# A nanobody against a LuxR-family regulatory protein

The target is a LuxR-family regulatory protein from Thermoanaerobacteraceae, possibly a single domain of it.

Target sequence: MIIKLLAEKIATEYEKIVKEKEINEIKILALEVKGYRELNIAEALGIEVVTVRYHKIKIVEKLGLENIKEAVIKAIKLVLVNFD

Starting nanobody, numbered sequentially along the chain: QVQLQESGGGLVQAGGSLRLSCAASGTDVDSFLAGWYRQAPGKEREFVATIESSGGTKYADSVKGRFTISRDNAKNTVYLQMNSLKPEDTAVYYCAVITYTDSGDDYVRRYWGQGTQVTVSS

Co-folded model of the target and the binder:
Amino acid sequence: MIIKLLAEKIATEYEKIVKEKEINEIKILALEVKGYRELNIAEALGIEVVTVRYHKIKIVEKLGLENIKEAVIKAIKLVLVNFD
Amino acid sequence: QVQLQESGGGLVQAGGSLRLSCAASGTDVDSFLAGWYRQAPGKEREFVATIESSGGTKYADSVKGRFTISRDNAKNTVYLQMNSLKPEDTAVYYCAVITYTDSGDDYVRRYWGQGTQVTVSS
Repeated sequence: MIIKLLAEKIATEYEKIVKEKEINEIKILALEVKGYRELNIAEALGIEVVTVRYHKIKIVEKLGLENIKEAVIKAIKLVLVNFD
Repeated sequence: QVQLQESGGGLVQAGGSLRLSCAASGTDVDSFLAGWYRQAPGKEREFVATIESSGGTKYADSVKGRFTISRDNAKNTVYLQMNSLKPEDTAVYYCAVITYTDSGDDYVRRYWGQGTQVTVSS
């Protein structure tokens, strides 16, 4: 529920920057913002850890960033004002 | 400690060909995303090509049909075959890999080589 709302806020800006939909990338980024560890992300999404890693690599590539921490910071900035 | 070493750059006449190589250590090139980027004088670094672990490739529009990215997993090496070269292809070419690091289980980052100069004369 709260992950879904966070994912929706991230999705608008992610799709604008990336020019495509990718639901797992958006959900993974939202879970990273919430501080989930990699194994817990895999469990929450019902996918393998190696698939989570693949999606993190794609996030970094598509956003043109240097690492996943930069992507998390960008996501946090996108949702800061909308936390009520 | 991921390290990338580019080679194969040089001076070539327009219409010619070069093959760039990027030898990787500290990671397996077949496990993560690898790519080539370039930076011309006075311009920002730009995307050229990527190859995924699955073999899927992407190219910048300016190089489609002329450049081919590939890899040799036995040599842990990524290649960029550059054909029909134009003066506007002149740049420093960088290899990059996005992979996991040992800074934490979830840490994913981009690594860069030192670059190799490609100069295309008219």

All structures and binding outcomes here are computed predictions, not measurements.

## S31→N

Adding S31→N to the binder should make binding tighter. In CDR1, S31 has no lasting contact with the target, whereas N31 grazes target I57. Asparagine is somewhat longer and offers an amide, but so faint a contact does little to explain the gain. The variant becomes the running best.

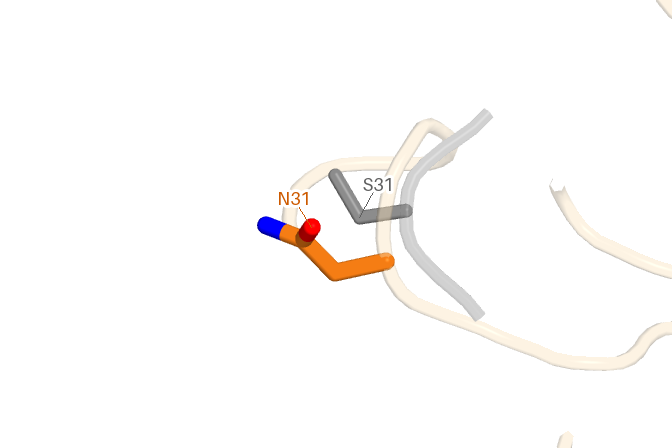
The binder's S31→N site, with no target residue near enough to draw; close-ups show old side chains in gray, new ones in orange and target residues in blue. In every panel, a dashed line is a polar contact in that particular model; the text follows the consensus of the predictions, so the two can differ.

## R109→S

Upon R109→S, the complex is predicted to form much less readily. R109, in CDR3, lies against N67 in a target loop, and with serine the binder has no reliable placement. Serine's short side chain probably cannot supply the surface that arginine lays against this loop, though the lost charge may also matter. R109 stays.

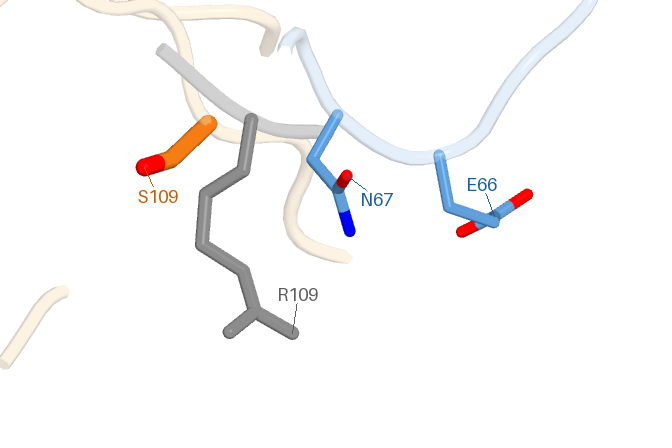
R109→S, superimposed on the earlier design's pose, with target E66 and N67.

## D106→Y + Y107→F + R109→Y + R110→I

The predicted effect of D106→Y + Y107→F + R109→Y + R110→I on binding is strongly detrimental. In the running best, CDR3 residue D106 forms a salt bridge with target K56, although it also sits near the like charges of E32 and E38. Binder Y107 hydrogen-bonds to target N67, R109 rests on the same residue, and R110 hydrogen-bonds to the target backbone at L65 and E66.

The replacements make this stretch uncharged and much more hydrophobic, and no dependable pose emerges. That chemistry may be a poor match for such a polar surface, but no single mutation can be blamed. None is kept.

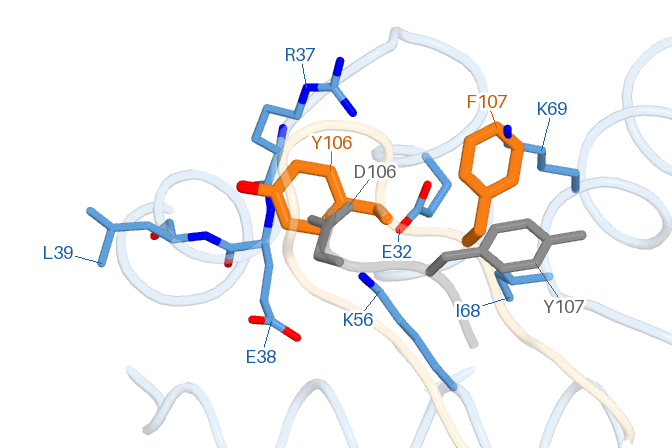
D106→Y and Y107→F, superimposed on the earlier pose, with target residues including E32, E38, K56 and K69.

## K58→D

Predicted affinity after binder K58→D falls sharply. This CDR2 lysine makes a salt bridge with E61 on a target helix. Aspartate would confront that glutamate with another negative charge, and the variant finds no convincing binding position. Turning attraction into repulsion is the likely cause, and the lysine is retained.

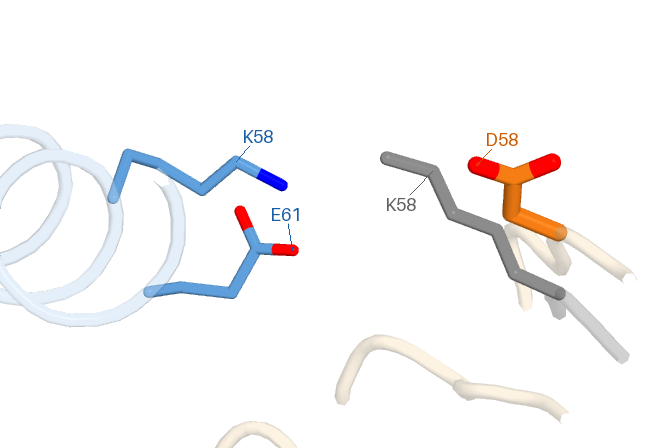
Binder K58→D with the target's K58 and E61.

## Y107→D

Checked in silico, Y107→D looks like an upgrade. The CDR3 tyrosine hydrogen-bonds to target N67 and lies against both N67 and K69, while the aspartate only brushes K69. The ring and its hydrogen bond are evidently dispensable in the model. A negative charge near a target lysine may compensate, although no salt bridge appears at this stage. D107 joins N31 in the running best.

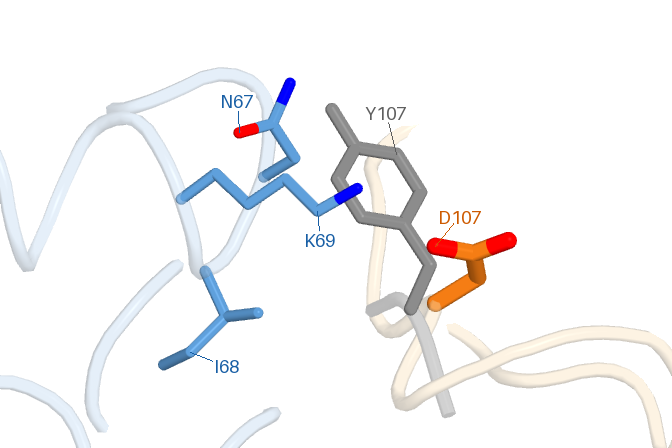
Y107→D with target N67, I68 and K69.

## L33→F + I98→D + D106→N + R110→H

Applied to this binder, L33→F + I98→D + D106→N + R110→H is predicted to be highly detrimental. Binder L33 in CDR1 and I98 in CDR3 together cover target I57, V60 and E61. D106 pairs with target K56, and R110 holds the loop backbone at L65 and E66.

The variant cannot be placed with confidence. An aspartate at 98 would face hydrophobic side chains and a glutamate, which is chemically unpromising. However, position 33 also grows bulkier, 106 loses its charge and 110 loses reach, so the cause remains unresolved. The set is discarded.

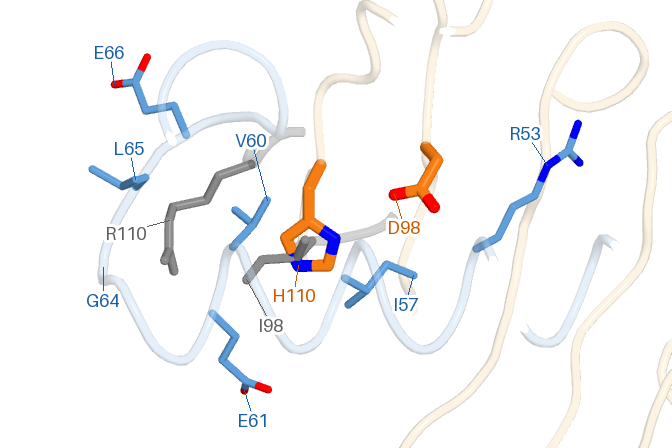
R110→H and I98→D with target residues including I57, V60, E61, L65 and E66.

## I98→L

Adding I98→L should make binding weaker. Leucine meets the same target residues as isoleucine: I57, V60 and E61. Elsewhere, binder R110 gains a salt bridge with target E66, while binder E52 comes near the like charge of target E61. Moving the side-chain branch one carbon outward may alter the fit against the helix and shift the binder a little. Hydrophobicity alone seems insufficient here, and I98 stays.

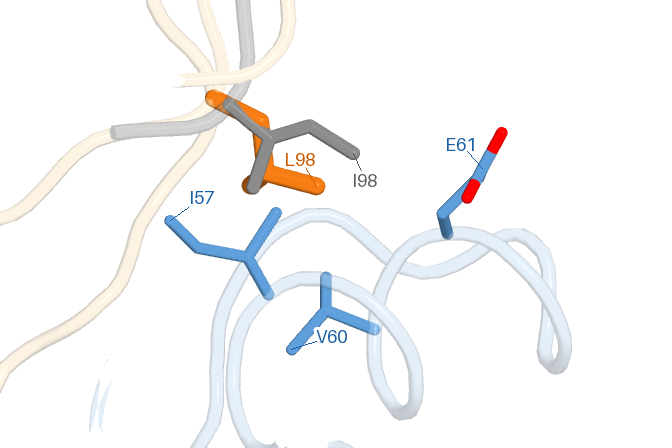
I98→L with target I57, V60 and E61.

## L33→I

Upon L33→I, the complex is predicted to form about as readily as before. Both side chains rest against target I57 and E61. This CDR1 position appears less sensitive to branching than position 98, even though they share part of the same helical surface. With no clear gain, the running best keeps L33.

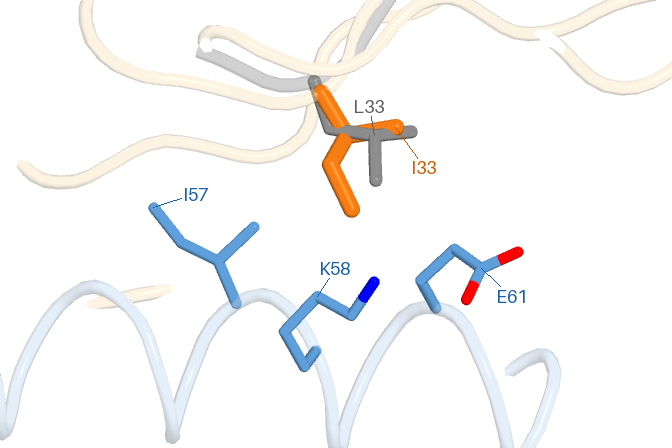
L33→I with target I57, K58 and E61.

## T99→G

The computed effect of T99→G on binding is strongly unfavorable. Threonine and glycine at this CDR3 position both make only glancing contact with target I57. Neighboring Y100 even gains packing and a hydrogen bond with target E38, so the contacts do not explain the loss. Glycine allows more backbone freedom, which could unsettle the loop in this particular sequence. The variant is set aside.

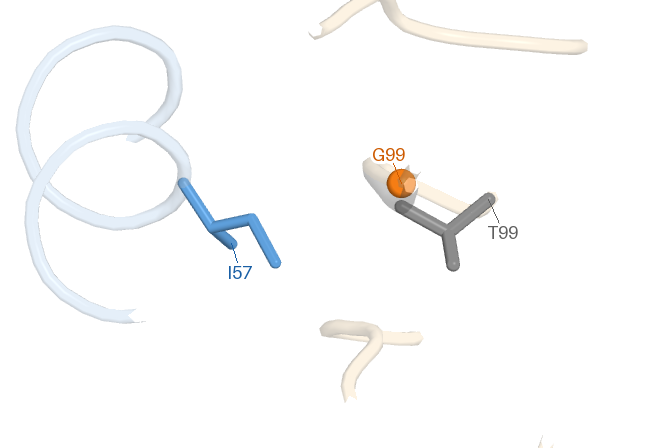
T99→G with target I57.

## D105→Y + V108→L + R109→Y + R110→K

Predicted affinity after D105→Y + V108→L + R109→Y + R110→K is greatly reduced. Beforehand, binder D105 forms a salt bridge with target R37. V108 nestles against target K56 and I57 and shares a main-chain hydrogen bond with I68, while R109 and R110 follow the target's L65–N67 loop.

No credible pose is found for the variant. Tyrosine cannot preserve the salt bridge, and even the conservative substitutions change shape and hydrogen-bonding geometry. Their separate effects are unknown, and the running best is unchanged.

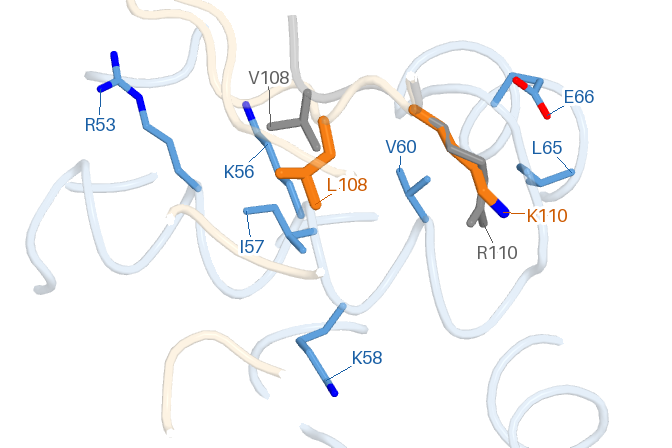
V108→L and R110→K, superimposed on the earlier pose, with target residues including K56, I57, L65 and E66.

## Y100→F

Checked in silico, Y100→F looks like a major downgrade. Either ring at this CDR3 position lies against target R53, and the only chemical difference is the hydroxyl. That group can hydrogen-bond to target E38, and Y100 makes such a bond in the starting design. The bond is not seen in the running best, however, so this explanation is tentative. Y100 is retained.

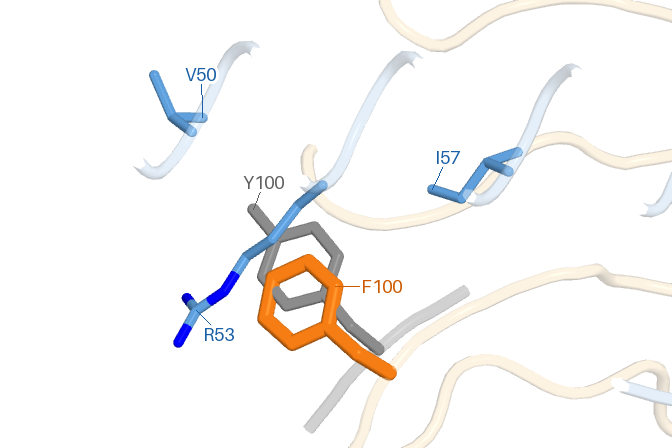
Y100→F with target V50, R53 and I57.

## D102→N

Applied to this binder, D102→N is predicted to be roughly neutral. Aspartate and asparagine both just skim target R53. Although an acid near an arginine might seem valuable, this CDR3 residue forms no salt bridge, which may be why its charge matters little. The running best keeps D102.

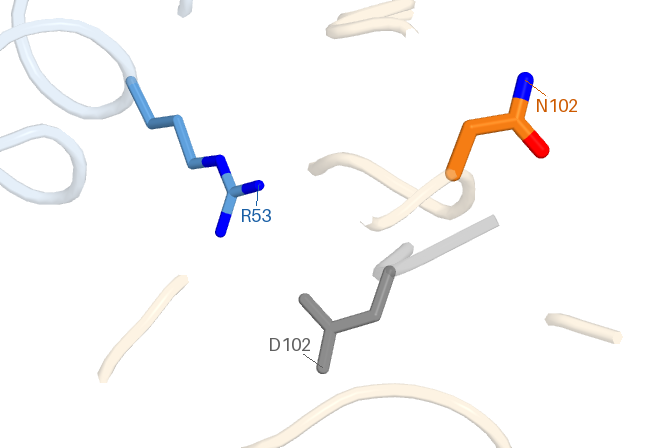
D102→N with target R53.

## V108→N

Adding V108→N should make binding much weaker. Valine sits against target K56 and I57 while its backbone hydrogen-bonds to I68. Asparagine is not much larger, yet it leaves the binder without a well-defined pose. The likely difficulty is that an amide must shed water to enter a site suited to hydrocarbon, and poor packing could also disturb the main-chain pairing. V108 stays.

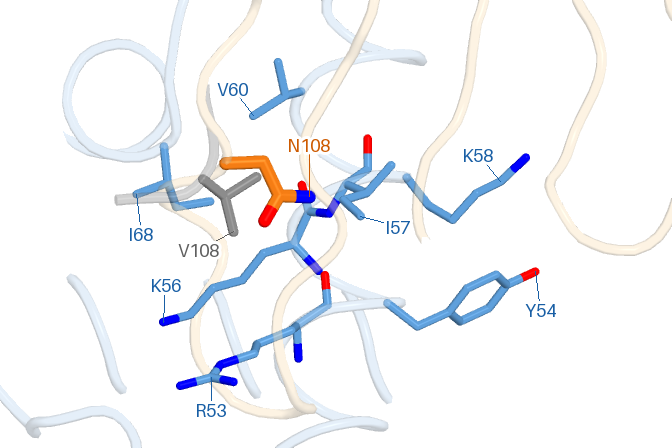
V108→N, superimposed on the earlier pose, with target residues including K56, I57, V60 and I68.

## D107→I

Upon D107→I, the complex is predicted to form far less readily. D107 has only a marginal contact with target K69, but the isoleucine variant lacks a trustworthy pose altogether. Since tyrosine supports a pose and aspartate does better, this position may need a polar group, or may tolerate branching close to the backbone poorly. D107 is kept.

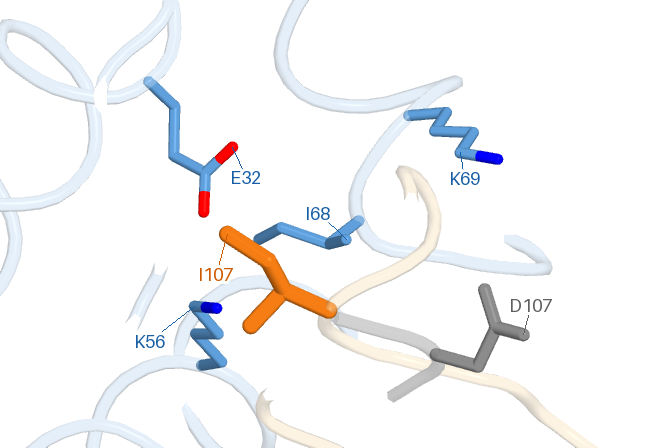
D107→I, superimposed on the earlier pose, with target E32, K56, I68 and K69.

## V29→F + F32→N + L33→I + T99→G

The predicted effect of V29→F + F32→N + L33→I + T99→G on binding is favorable. In CDR1, position 29 has no persistent target contact before or after, N32 lightly touches target I57 where F32 had no stable contact, and I33 takes over leucine's place against I57 and E61. Position 99 still only grazes I57. Elsewhere, binder Y100 gains a hydrogen bond to target E38, while D107 comes near the like charges of E32 and E38.

On their own, L33→I was about neutral and T99→G strongly unfavorable, so context matters. The CDR1 changes may accommodate a different CDR3 shape, but no one mutation can be credited. All four enter the running best.

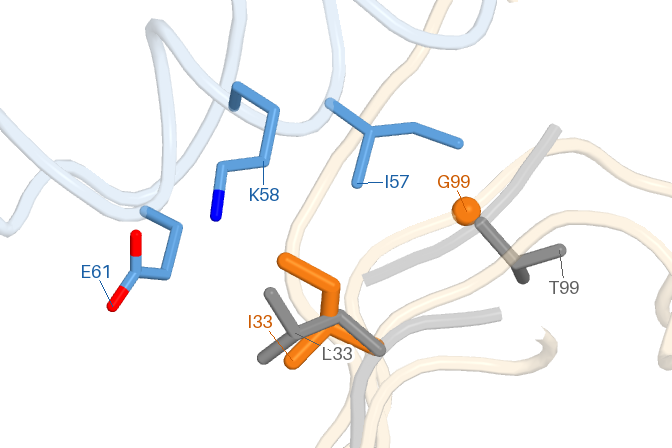
L33→I and T99→G with target I57, K58 and E61.

## K58→I

Predicted affinity after binder K58→I drops steeply. The lysine pairs with target E61 while lying near the target's own K58. Isoleucine removes both the attraction and the repulsion, and makes no sustained contact. CDR3 contacts also rearrange: D107 loses its salt bridge with target K56 and leaves E32 and E38, while D106 gains contacts with target R37, E38 and K56.

Because a neutral replacement and an acidic one both fare badly, the salt bridge to E61 probably matters in its own right. The lysine stays.

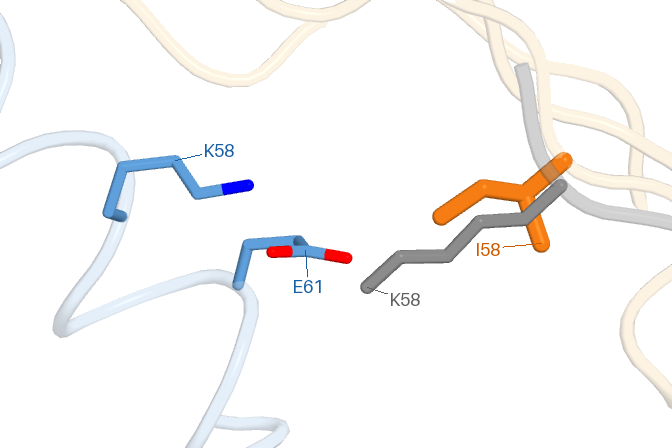
Binder K58→I with the target's K58 and E61.

## What the target wants from a binder

The best design overall carries V29→F + S31→N + F32→N + L33→I + T99→G + Y107→D. It is predicted to bind far better than the starting nanobody, with moderate confidence in the modelled interface.

Final sequence: QVQLQESGGGLVQAGGSLRLSCAASGTDFDNNIAGWYRQAPGKEREFVATIESSGGTKYADSVKGRFTISRDNAKNTVYLQMNSLKPEDTAVYYCAVIGYTDSGDDDVRRYWGQGTQVTVSS

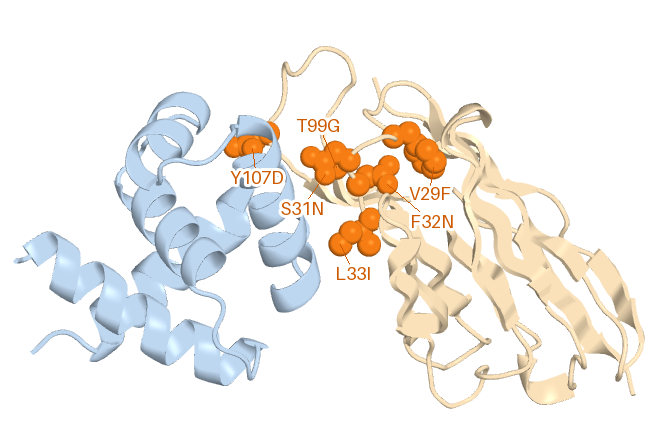
The final complex, with the target in pale blue, the binder in pale orange and side chains that differ from the start as orange spheres.

The predictions favor aliphatic side chains against the target helix bearing K56, I57, V60 and E61. Binder position 33 accepts leucine or isoleucine, position 98 prefers isoleucine to leucine, and position 108 suits valine, whose backbone also pairs with target I68.

Around this core, they favor specific polar partners. Binder K58 pairs with target E61, and binder E52, never mutated here, pairs with target K58. Y100 lies against target R53 and I57 and hydrogen-bonds to E38. Aspartate is the best residue tried at 107, where it ultimately pairs with target K56 despite the nearby acids. Along the target loop, binder R109 rests on N67, R110 bonds to the backbone of L65 and E66, and framework W112 bonds to E66, although neither of the latter two is tested alone.

The predictions argue against removing the positive charge at binder position 58, dropping the hydroxyl at 100, placing isoleucine at 107 or asparagine at 108, and shortening R109 to serine. Every broad rewrite of CDR3 residues 105–110 also fares poorly. Glycine at 99 is favored only in company with the CDR1 changes, and should not be expected to help alone.